# Reading a nanobody interface, one substitution at a time

A helical valine, flanked in sequence by an aspartate and a tyrosine, sits at the heart of this site on a DUF7768 domain-containing protein from Streptomyces. The binder is a 122-residue nanobody.

Target sequence: MIEAKPASPLLVYVACPSRMASRADEFQNVVVEGGHAPLNPFLAFPYPLFEGGPPGRERTLEWCCRLIDICDEVWLFGISAGTLFEVQHLLSRGRRKDLRDFTDVYDDEVETRRFELEQLIAQA

Starting nanobody: QVQLVESGGGSVQAGGSLRLSCAASGSISGFMKMGWYRQAPGKQRELVAAILSSGYISYADFVKGRFTISRDNAKNTVYLQMNSLKPEDTAVYYCKAIRISEINPKLLDHYWGQGTQVTVSS

Backbone model:
């Protein structure tokens, strides 16, 4: 008989559109309340130094994807071109099981954007 | 299994008010999100207002200043106070709730009410 394992704390990437960046602390708290450690890309890559600085958006997203590679799960709080790129990266690694979709709870624009996410997941 | 029942709909003249209620068959304190959606004939269902367990409240742009969402945990009920109603507010209004699945805690359970008609005549 296999005993049930205790839940292990996870390292969780907070996937959040920049339009929702003012709520990133809220999403970190959701991760913490779940018993896990959050990795918040807005703290790791301050906008003036990265997306808005010499590296630019494309390079910054590449580094975000490298952070995703070291996280146990990606928790998705909203849908945007940036977060879809991050989800596509996760799926390209065969890691659909590591995606947790909270967009129906937190993304006020989910109804107009859900189709894009569903298409991406279905093609994986 | 949770049931959501809307009430308070009806017909009203433009400029009037209505208060919608959504009663849940169980405790609403465990829901991550409760809210109101509406659907007019030939249109897609759209968010009207939502309230999260954290107390965060959001409103669609078309609603600003006219509608107020609130909840009463003791009564397991969420309300939508609708003031200054316009003919374009005519729709079926649906209550929605979301919580973490009891069967698989990595999933979300979605609950919808059956809807209540709101008709605003000019």
């Amino acid at each position: 008989m296999i005993e049930a394992k205790p839940a292990s704390p996870l390292l969780v990437y907070v996937a959040c559109p920049s339009r929702m960046a003012s709520r990133a602390d809220e999403f970190q708290n959701v991760v913490v309340e779940g018993g896990h450690a959050p990795l918040n890309p807005f703290l790791a890559f301050p906008y003036p130094l990265f997306e808005g600085g010499p590296p630019g958006r494309e390079r910054t997203l590449e580094w975000c994807c490298r952070l995703i590679d070291i996280c146990d799960e990606v928790w998705l709080f909203g849908i945007s071109a940036g977060t879809l790129f991050e989800v596509q990266h996760l799926l390209s690694r065969g890691r659909r099981k590591d995606l947790r979709d909270f967009t129906d709870v937190y993304d006020d624009e989910v109804e107009t954007r859900r189709f894009e996410l569903e298409q991406l997941i279905a093609q994986a | 299994q949770v049931q959501l029942v809307e009430s308070g709909g009806g017909s009203v003249q433009a400029g009037g008010s209505l208060r919608l209620s959504c009663a849940a068959s169980g405790s609403i304190s465990g829901f991550m999100k409760m809210g109101w959606y509406r659907q007019a004939p030939g249109k897609q269902r759209e968010l009207v207002a939502a309230i999260l367990s954290s107390g965060y409240i959001s409103y669609a742009d078309f609603v600003k200043g006219r509608f107020t969402i609130s909840r009463d945990n003791a009564k397991n009920t969420v309300y939508l106070q609708m003031n200054s109603l316009k003919p374009e507010d005519t729709a079926v209004y649906y209550c929605k709730a979301i919580r973490i699945s009891e069967i698989n805690p990595k999933l979300l359970d979605h609950y919808w009410g059956q809807g209540t008609q709101v008709t605003v005549s000019s």

Every structure and binding effect here is computed, not measured. Numbering runs sequentially along each chain, without an antibody scheme. Substitutions are always in the binder, and each design is built on and compared with the baseline, the best design so far.

## L to F at position 52

Q: What happens when this CDR2 leucine becomes aromatic?

A: Computed binding goes down sharply. L52 rests against target Y106, but with phenylalanine the nanobody cannot be placed reliably. The ring may be too large for the space.

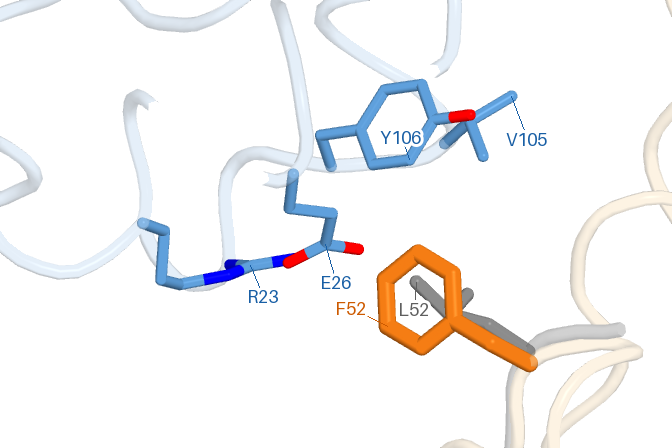
L to F at position 52, overlaid on the earlier pose near target V105 and Y106, with the old side chain gray, the new orange and target residues blue. These views use one predicted model apiece and draw its polar contacts as dashes; the text follows the consensus of the predictions, so the two can differ.

## K to R at position 106, L to H at position 108

Q: How do arginine and histidine fare in CDR3?

A: The pair is predicted to strengthen binding and becomes the baseline. Binder R106 keeps the lysine's salt bridge to target E73, adds a hydrogen bond to the target's K97 backbone and lies against its R100, despite their like charges. Binder L108 only grazed the surface, whereas H108 meets target F102 and hydrogen-bonds to D104, suiting a patch that is part aromatic, part acidic. Elsewhere, binder K33 gains a salt bridge to target D108, and binder M32 loses target Y106.

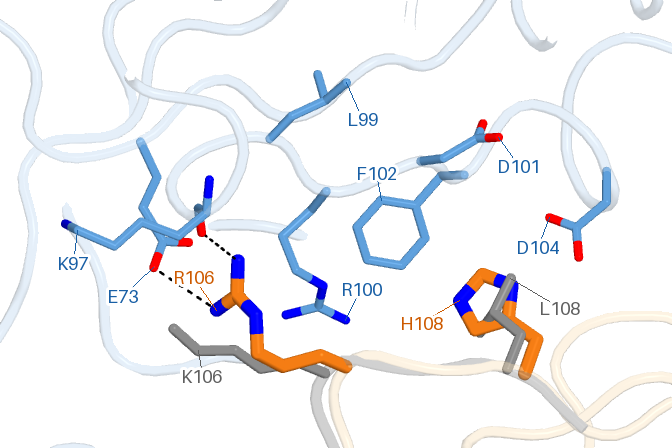
K to R at position 106 and L to H at position 108, with target E73, K97, R100, F102 and D104.

## M to W at position 32, K to Y at position 33

Q: What do two aromatic rings do in CDR1?

A: The calculation strongly disfavors them. Binder M32 lies on target F102 and V105, while binder K33 reaches the target's D104 backbone, V105 and D108. The new design has no dependable pose, perhaps through crowding, the lost charge or both.

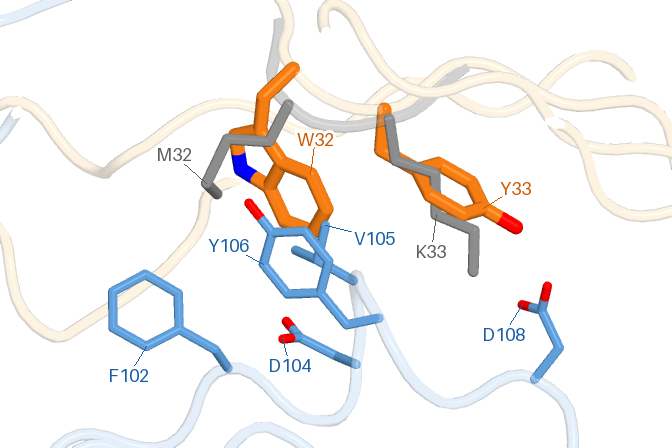
M to W at position 32 and K to Y at position 33, overlaid on the earlier pose near target F102, V105 and D108.

## L to V at position 52

Q: And valine at this CDR2 position?

A: This design is predicted to bind more tightly, so it is the new baseline. V52 still touches target Y106, and binder S54 now nestles against target E26, although binder K33 and framework L47 lose their contacts with target D108. Given the phenylalanine result, a smaller side chain plausibly lets CDR2 settle better.

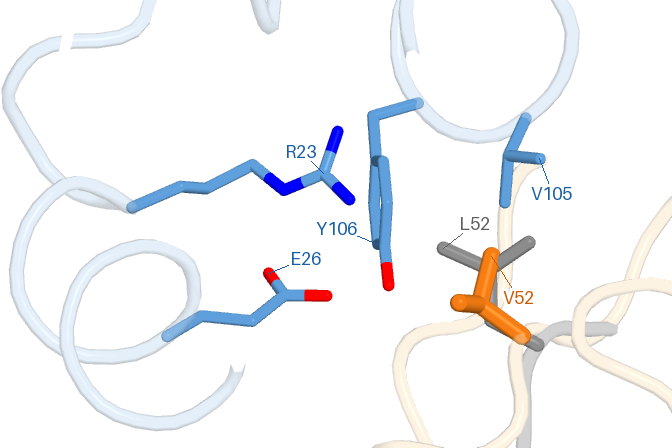
L to V at position 52, with target E26, V105 and Y106.

## I to L at position 98

Q: Does it matter which isomer occupies this CDR3 position?

A: Leucine makes a far poorer predicted binder. Both residues sit against target D104 and V105, so the contacts do not explain the drop. Isoleucine's branching near the backbone may matter for fit or loop shape.

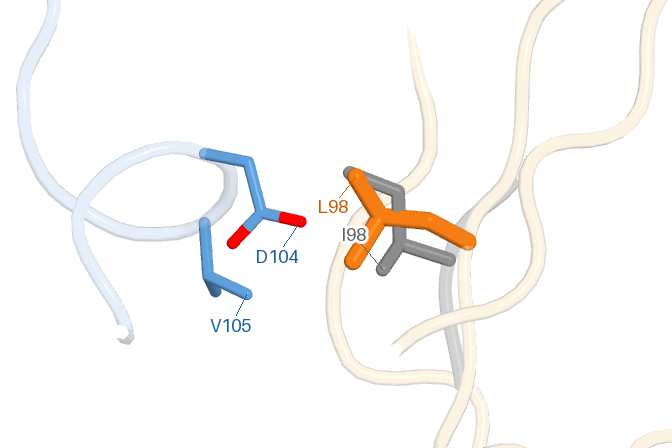
I to L at position 98, with target D104 and V105.

## S to W at position 54, R to W at position 106

Q: What follows from a tryptophan in both CDR2 and CDR3?

A: Computed binding falls steeply, and the pose becomes uncertain. Binder S54 hydrogen-bonds to target E26, and binder R106 pairs with target E73. Bulky, uncharged rings seem ill suited to these acidic partners, though either substitution could be responsible.

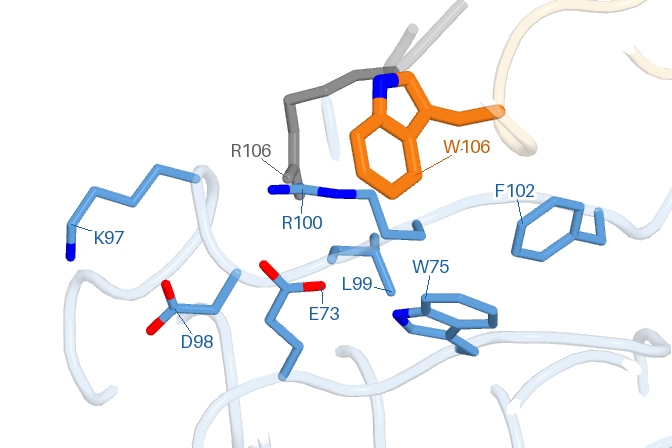
R to W at position 106, with target E73, K97 and R100.

## F to E at position 31, I to H at position 100

Q: What if two hydrophobic residues, in CDR1 and CDR3, turn polar?

A: The design is heavily disfavored by the calculation. Neither F31 nor I100 of the binder touches the target consistently, yet no reliable pose survives their replacement. Contacts offer no explanation, but one or both may support the binder's own loops.

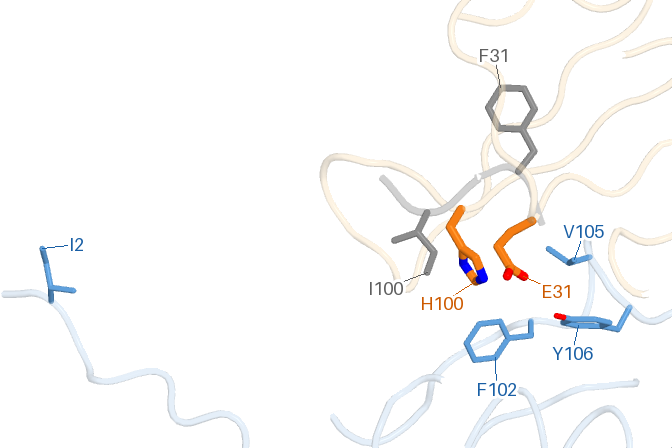
F to E at position 31 and I to H at position 100, with target F102, V105 and Y106.

## R to K at position 106

Q: What does returning to lysine do in CDR3?

A: Computed binding is about the same, and the baseline keeps arginine. Lysine stays against target R100 but lacks the E73 salt bridge and K97 backbone bond. Those contacts appear dispensable here, hinting that binder H108 supplied much of the earlier gain.

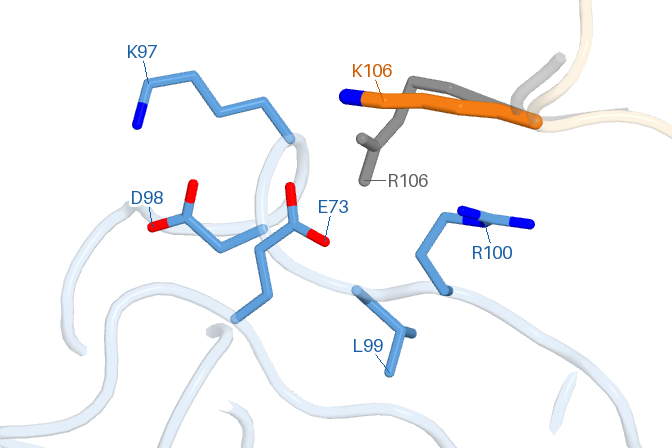
R to K at position 106, with target E73, K97 and R100.

## S to V at position 53

Q: How does valine compare with this CDR2 serine?

A: Predicted binding hardly moves, so the baseline stands. Binder S53 has no lasting contact, and valine merely brushes target Y106, probably burying too little surface to matter.

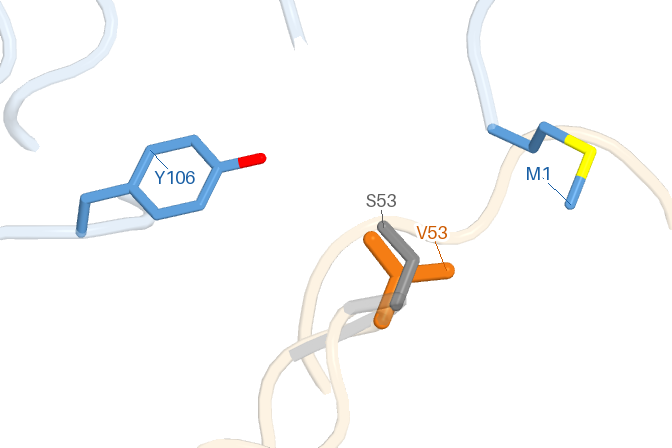
S to V at position 53, with target M1 and Y106.

## M to F at position 32, H to Y at position 110

Q: What comes of phenylalanine in CDR1 with tyrosine in CDR3?

A: Together they are predicted to weaken binding greatly, leaving no trustworthy pose. Binder M32 fits against target F102 and V105, where a rigid ring may adapt less easily. Binder H110 hydrogen-bonds to target D104, a geometry the longer tyrosine may not reproduce.

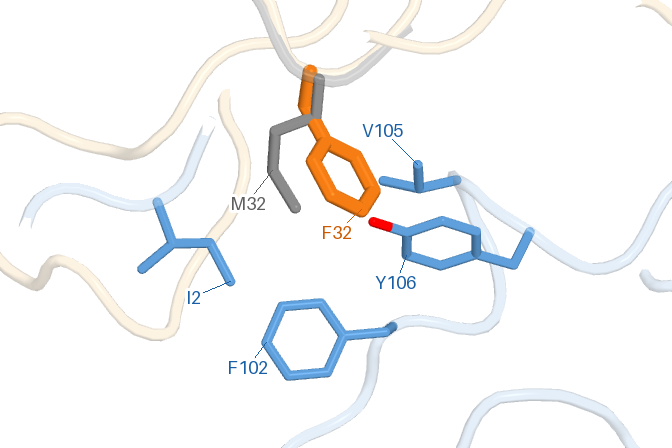
M to F at position 32, overlaid on the earlier pose near target F102, V105 and Y106.

## S to G at position 54, Y to N at position 56

Q: How does CDR2 respond to two smaller residues?

A: This design is predicted to bind more weakly. Glycine gives up the serine's hydrogen bond to target E26. Binder N56 takes over that partner but loses the tyrosine's contact with target R23. Binder K33 and L47 regain target D108, apparently without making up the difference.

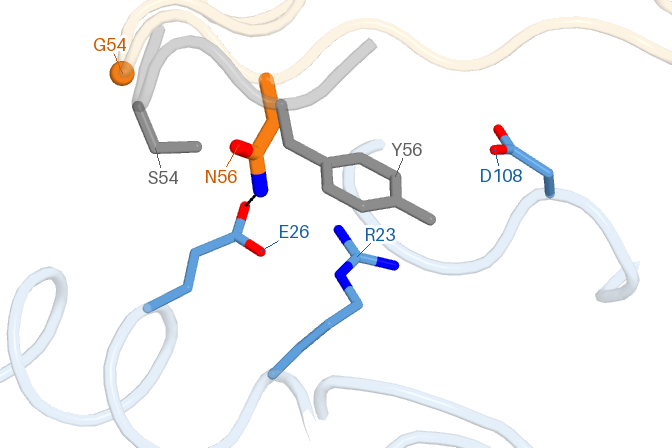
S to G at position 54 and Y to N at position 56, with target R23, E26 and D108.

## Y to K at position 56, I to F at position 98

Q: What about lysine in CDR2 with phenylalanine in CDR3?

A: The result is a much poorer predicted binder, with no convincing placement. Lysine brings positive charge toward target R23, where tyrosine lay, and phenylalanine adds bulk at target D104 and V105. Either could hurt, though position 98 has already proved sensitive.

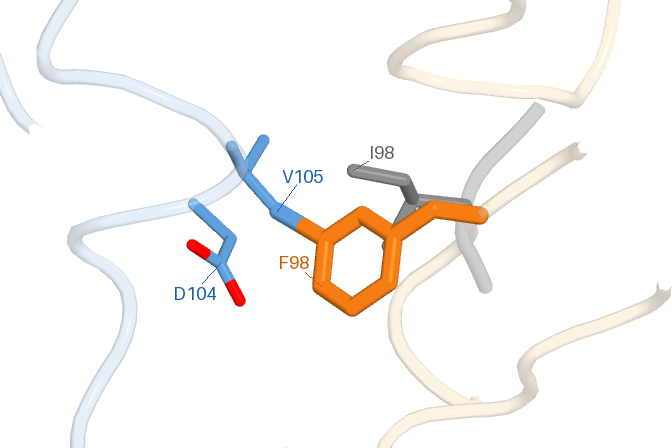
I to F at position 98, with target D104 and V105.

## S to Y at position 53, I to R at position 98

Q: And tyrosine in CDR2 with arginine in CDR3?

A: Computed binding goes down a long way. Binder S53 has no steady partner, while I98 covers target D104 and V105. Arginine might pair with that aspartate in principle, but no reliable pose emerges. Losing the compact isoleucine is a plausible cause, though the tyrosine may contribute.

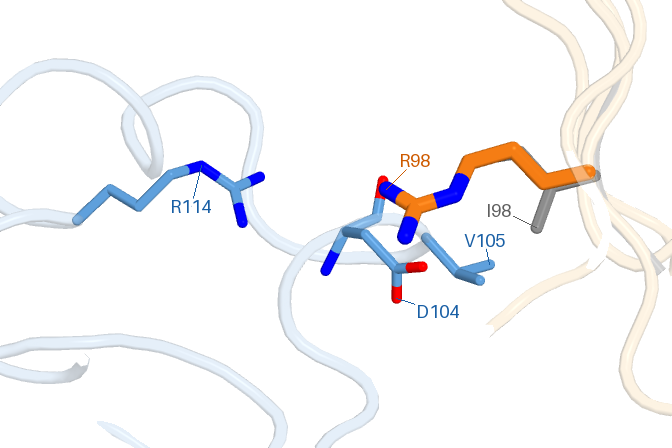
I to R at position 98, overlaid on the earlier pose near target D104, V105 and R114.

## S to N at position 53, Y to F at position 56

Q: What do asparagine and phenylalanine do in CDR2?

A: The calculation has no clear preference, and the baseline is retained. Binder N53 adds a hydrogen bond to target Y106, and binder K33 and L47 recover target D108. Binder F56 still lies against target R23, suggesting that the ring matters more than the hydroxyl.

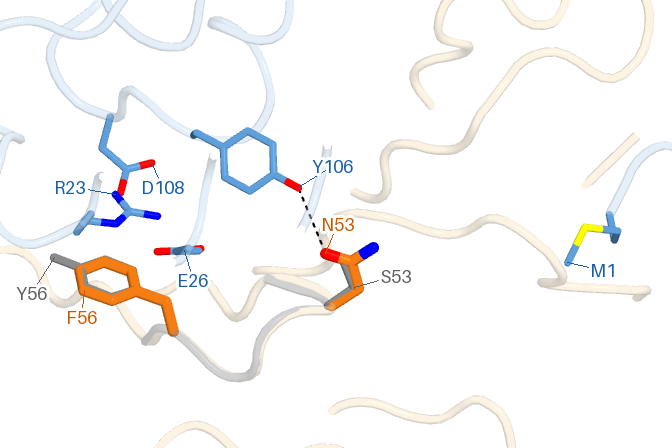
S to N at position 53 and Y to F at position 56, with target R23, E26 and Y106.

## K to R at position 33, S to N at position 101

Q: How does arginine in CDR1 fare alongside asparagine in CDR3?

A: The calculation favors the pair, which becomes the baseline. Binder R33 drops the lysine's bond to the target's D104 backbone, but keeps its hold on V105 and forms a salt bridge with target D108. Arginine's broad charged tip suits such double duty. Binder L47 also regains target D108, and binder Y56 reaches target E26. Binder position 101 makes no steady contact before or after, but its share cannot be separated.

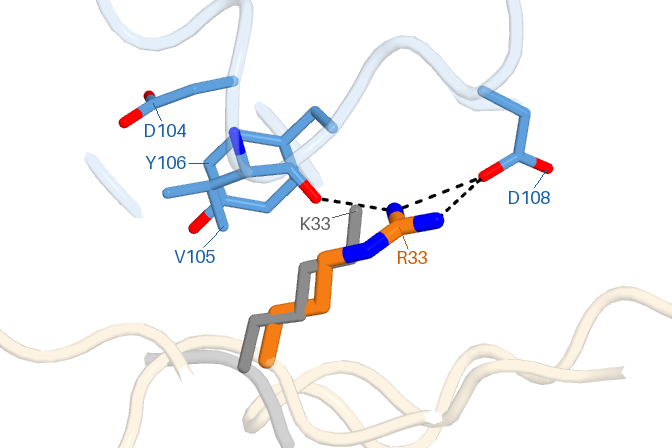
K to R at position 33, with target D104, V105 and D108.

## Y to K at position 56, I to L at position 100

Q: What happens with lysine in CDR2 and leucine in CDR3?

A: Computed binding goes down. Binder Y56 spans target R23 and E26, whereas lysine only skims E26, and binder S54 loses its close fit there. Neither residue at binder position 100 engages the target steadily. Losing the ring is a likely cause, though an effect within CDR3 remains possible.

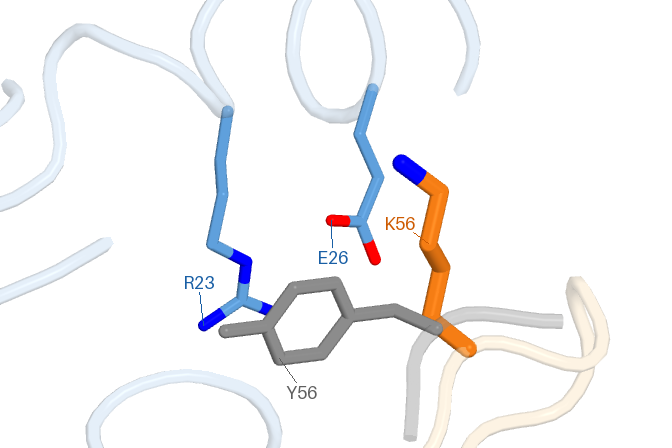
Y to K at position 56, with target R23 and E26.

## The design that stands

The best design carries R33, V52, N101, R106 and H108. It is a far better predicted binder than the start, with a confidently modelled interface.

Final nanobody: QVQLVESGGGSVQAGGSLRLSCAASGSISGFMRMGWYRQAPGKQRELVAAIVSSGYISYADFVKGRFTISRDNAKNTVYLQMNSLKPEDTAVYYCKAIRINEINPRLHDHYWGQGTQVTVSS

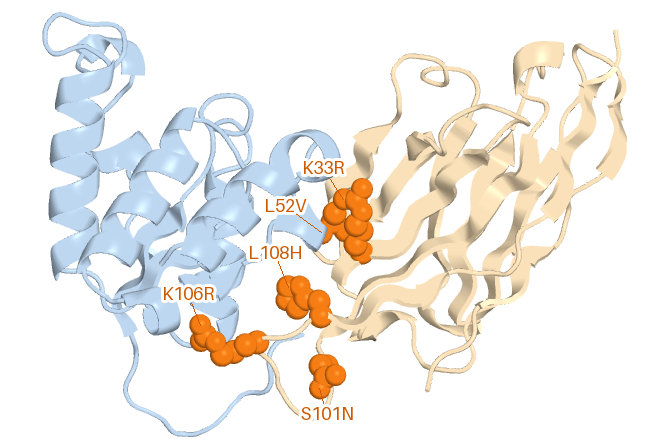
The whole final complex, with the target pale blue, the binder pale orange and side chains that differ from the start as orange spheres.

## What this target wants

The predictions favor close-fitting hydrophobic side chains around target F102, V105 and Y106: methionine at binder position 32, valine at 52 and isoleucine at 98, where even leucine is costly.

They also favor polar partners for the surrounding acids. Binder R33 and S58 serve target D108, binder H108 and H110 serve target D104, and binder S54 serves target E26. An aromatic ring at binder position 56 suits target R23. Binder P105 bonds through its backbone to target R100, and arginine or lysine at binder position 106 lies alongside.

Binder position 53 appears tolerant of small side chains. The predictions argue against phenylalanine at 52, replacing I98 and removing the ring at 56. On evidence from paired substitutions only, they also discourage aromatics at 32 and 33, tryptophans at 54 and 106, tyrosine at 110, and polar replacements for F31 and I100.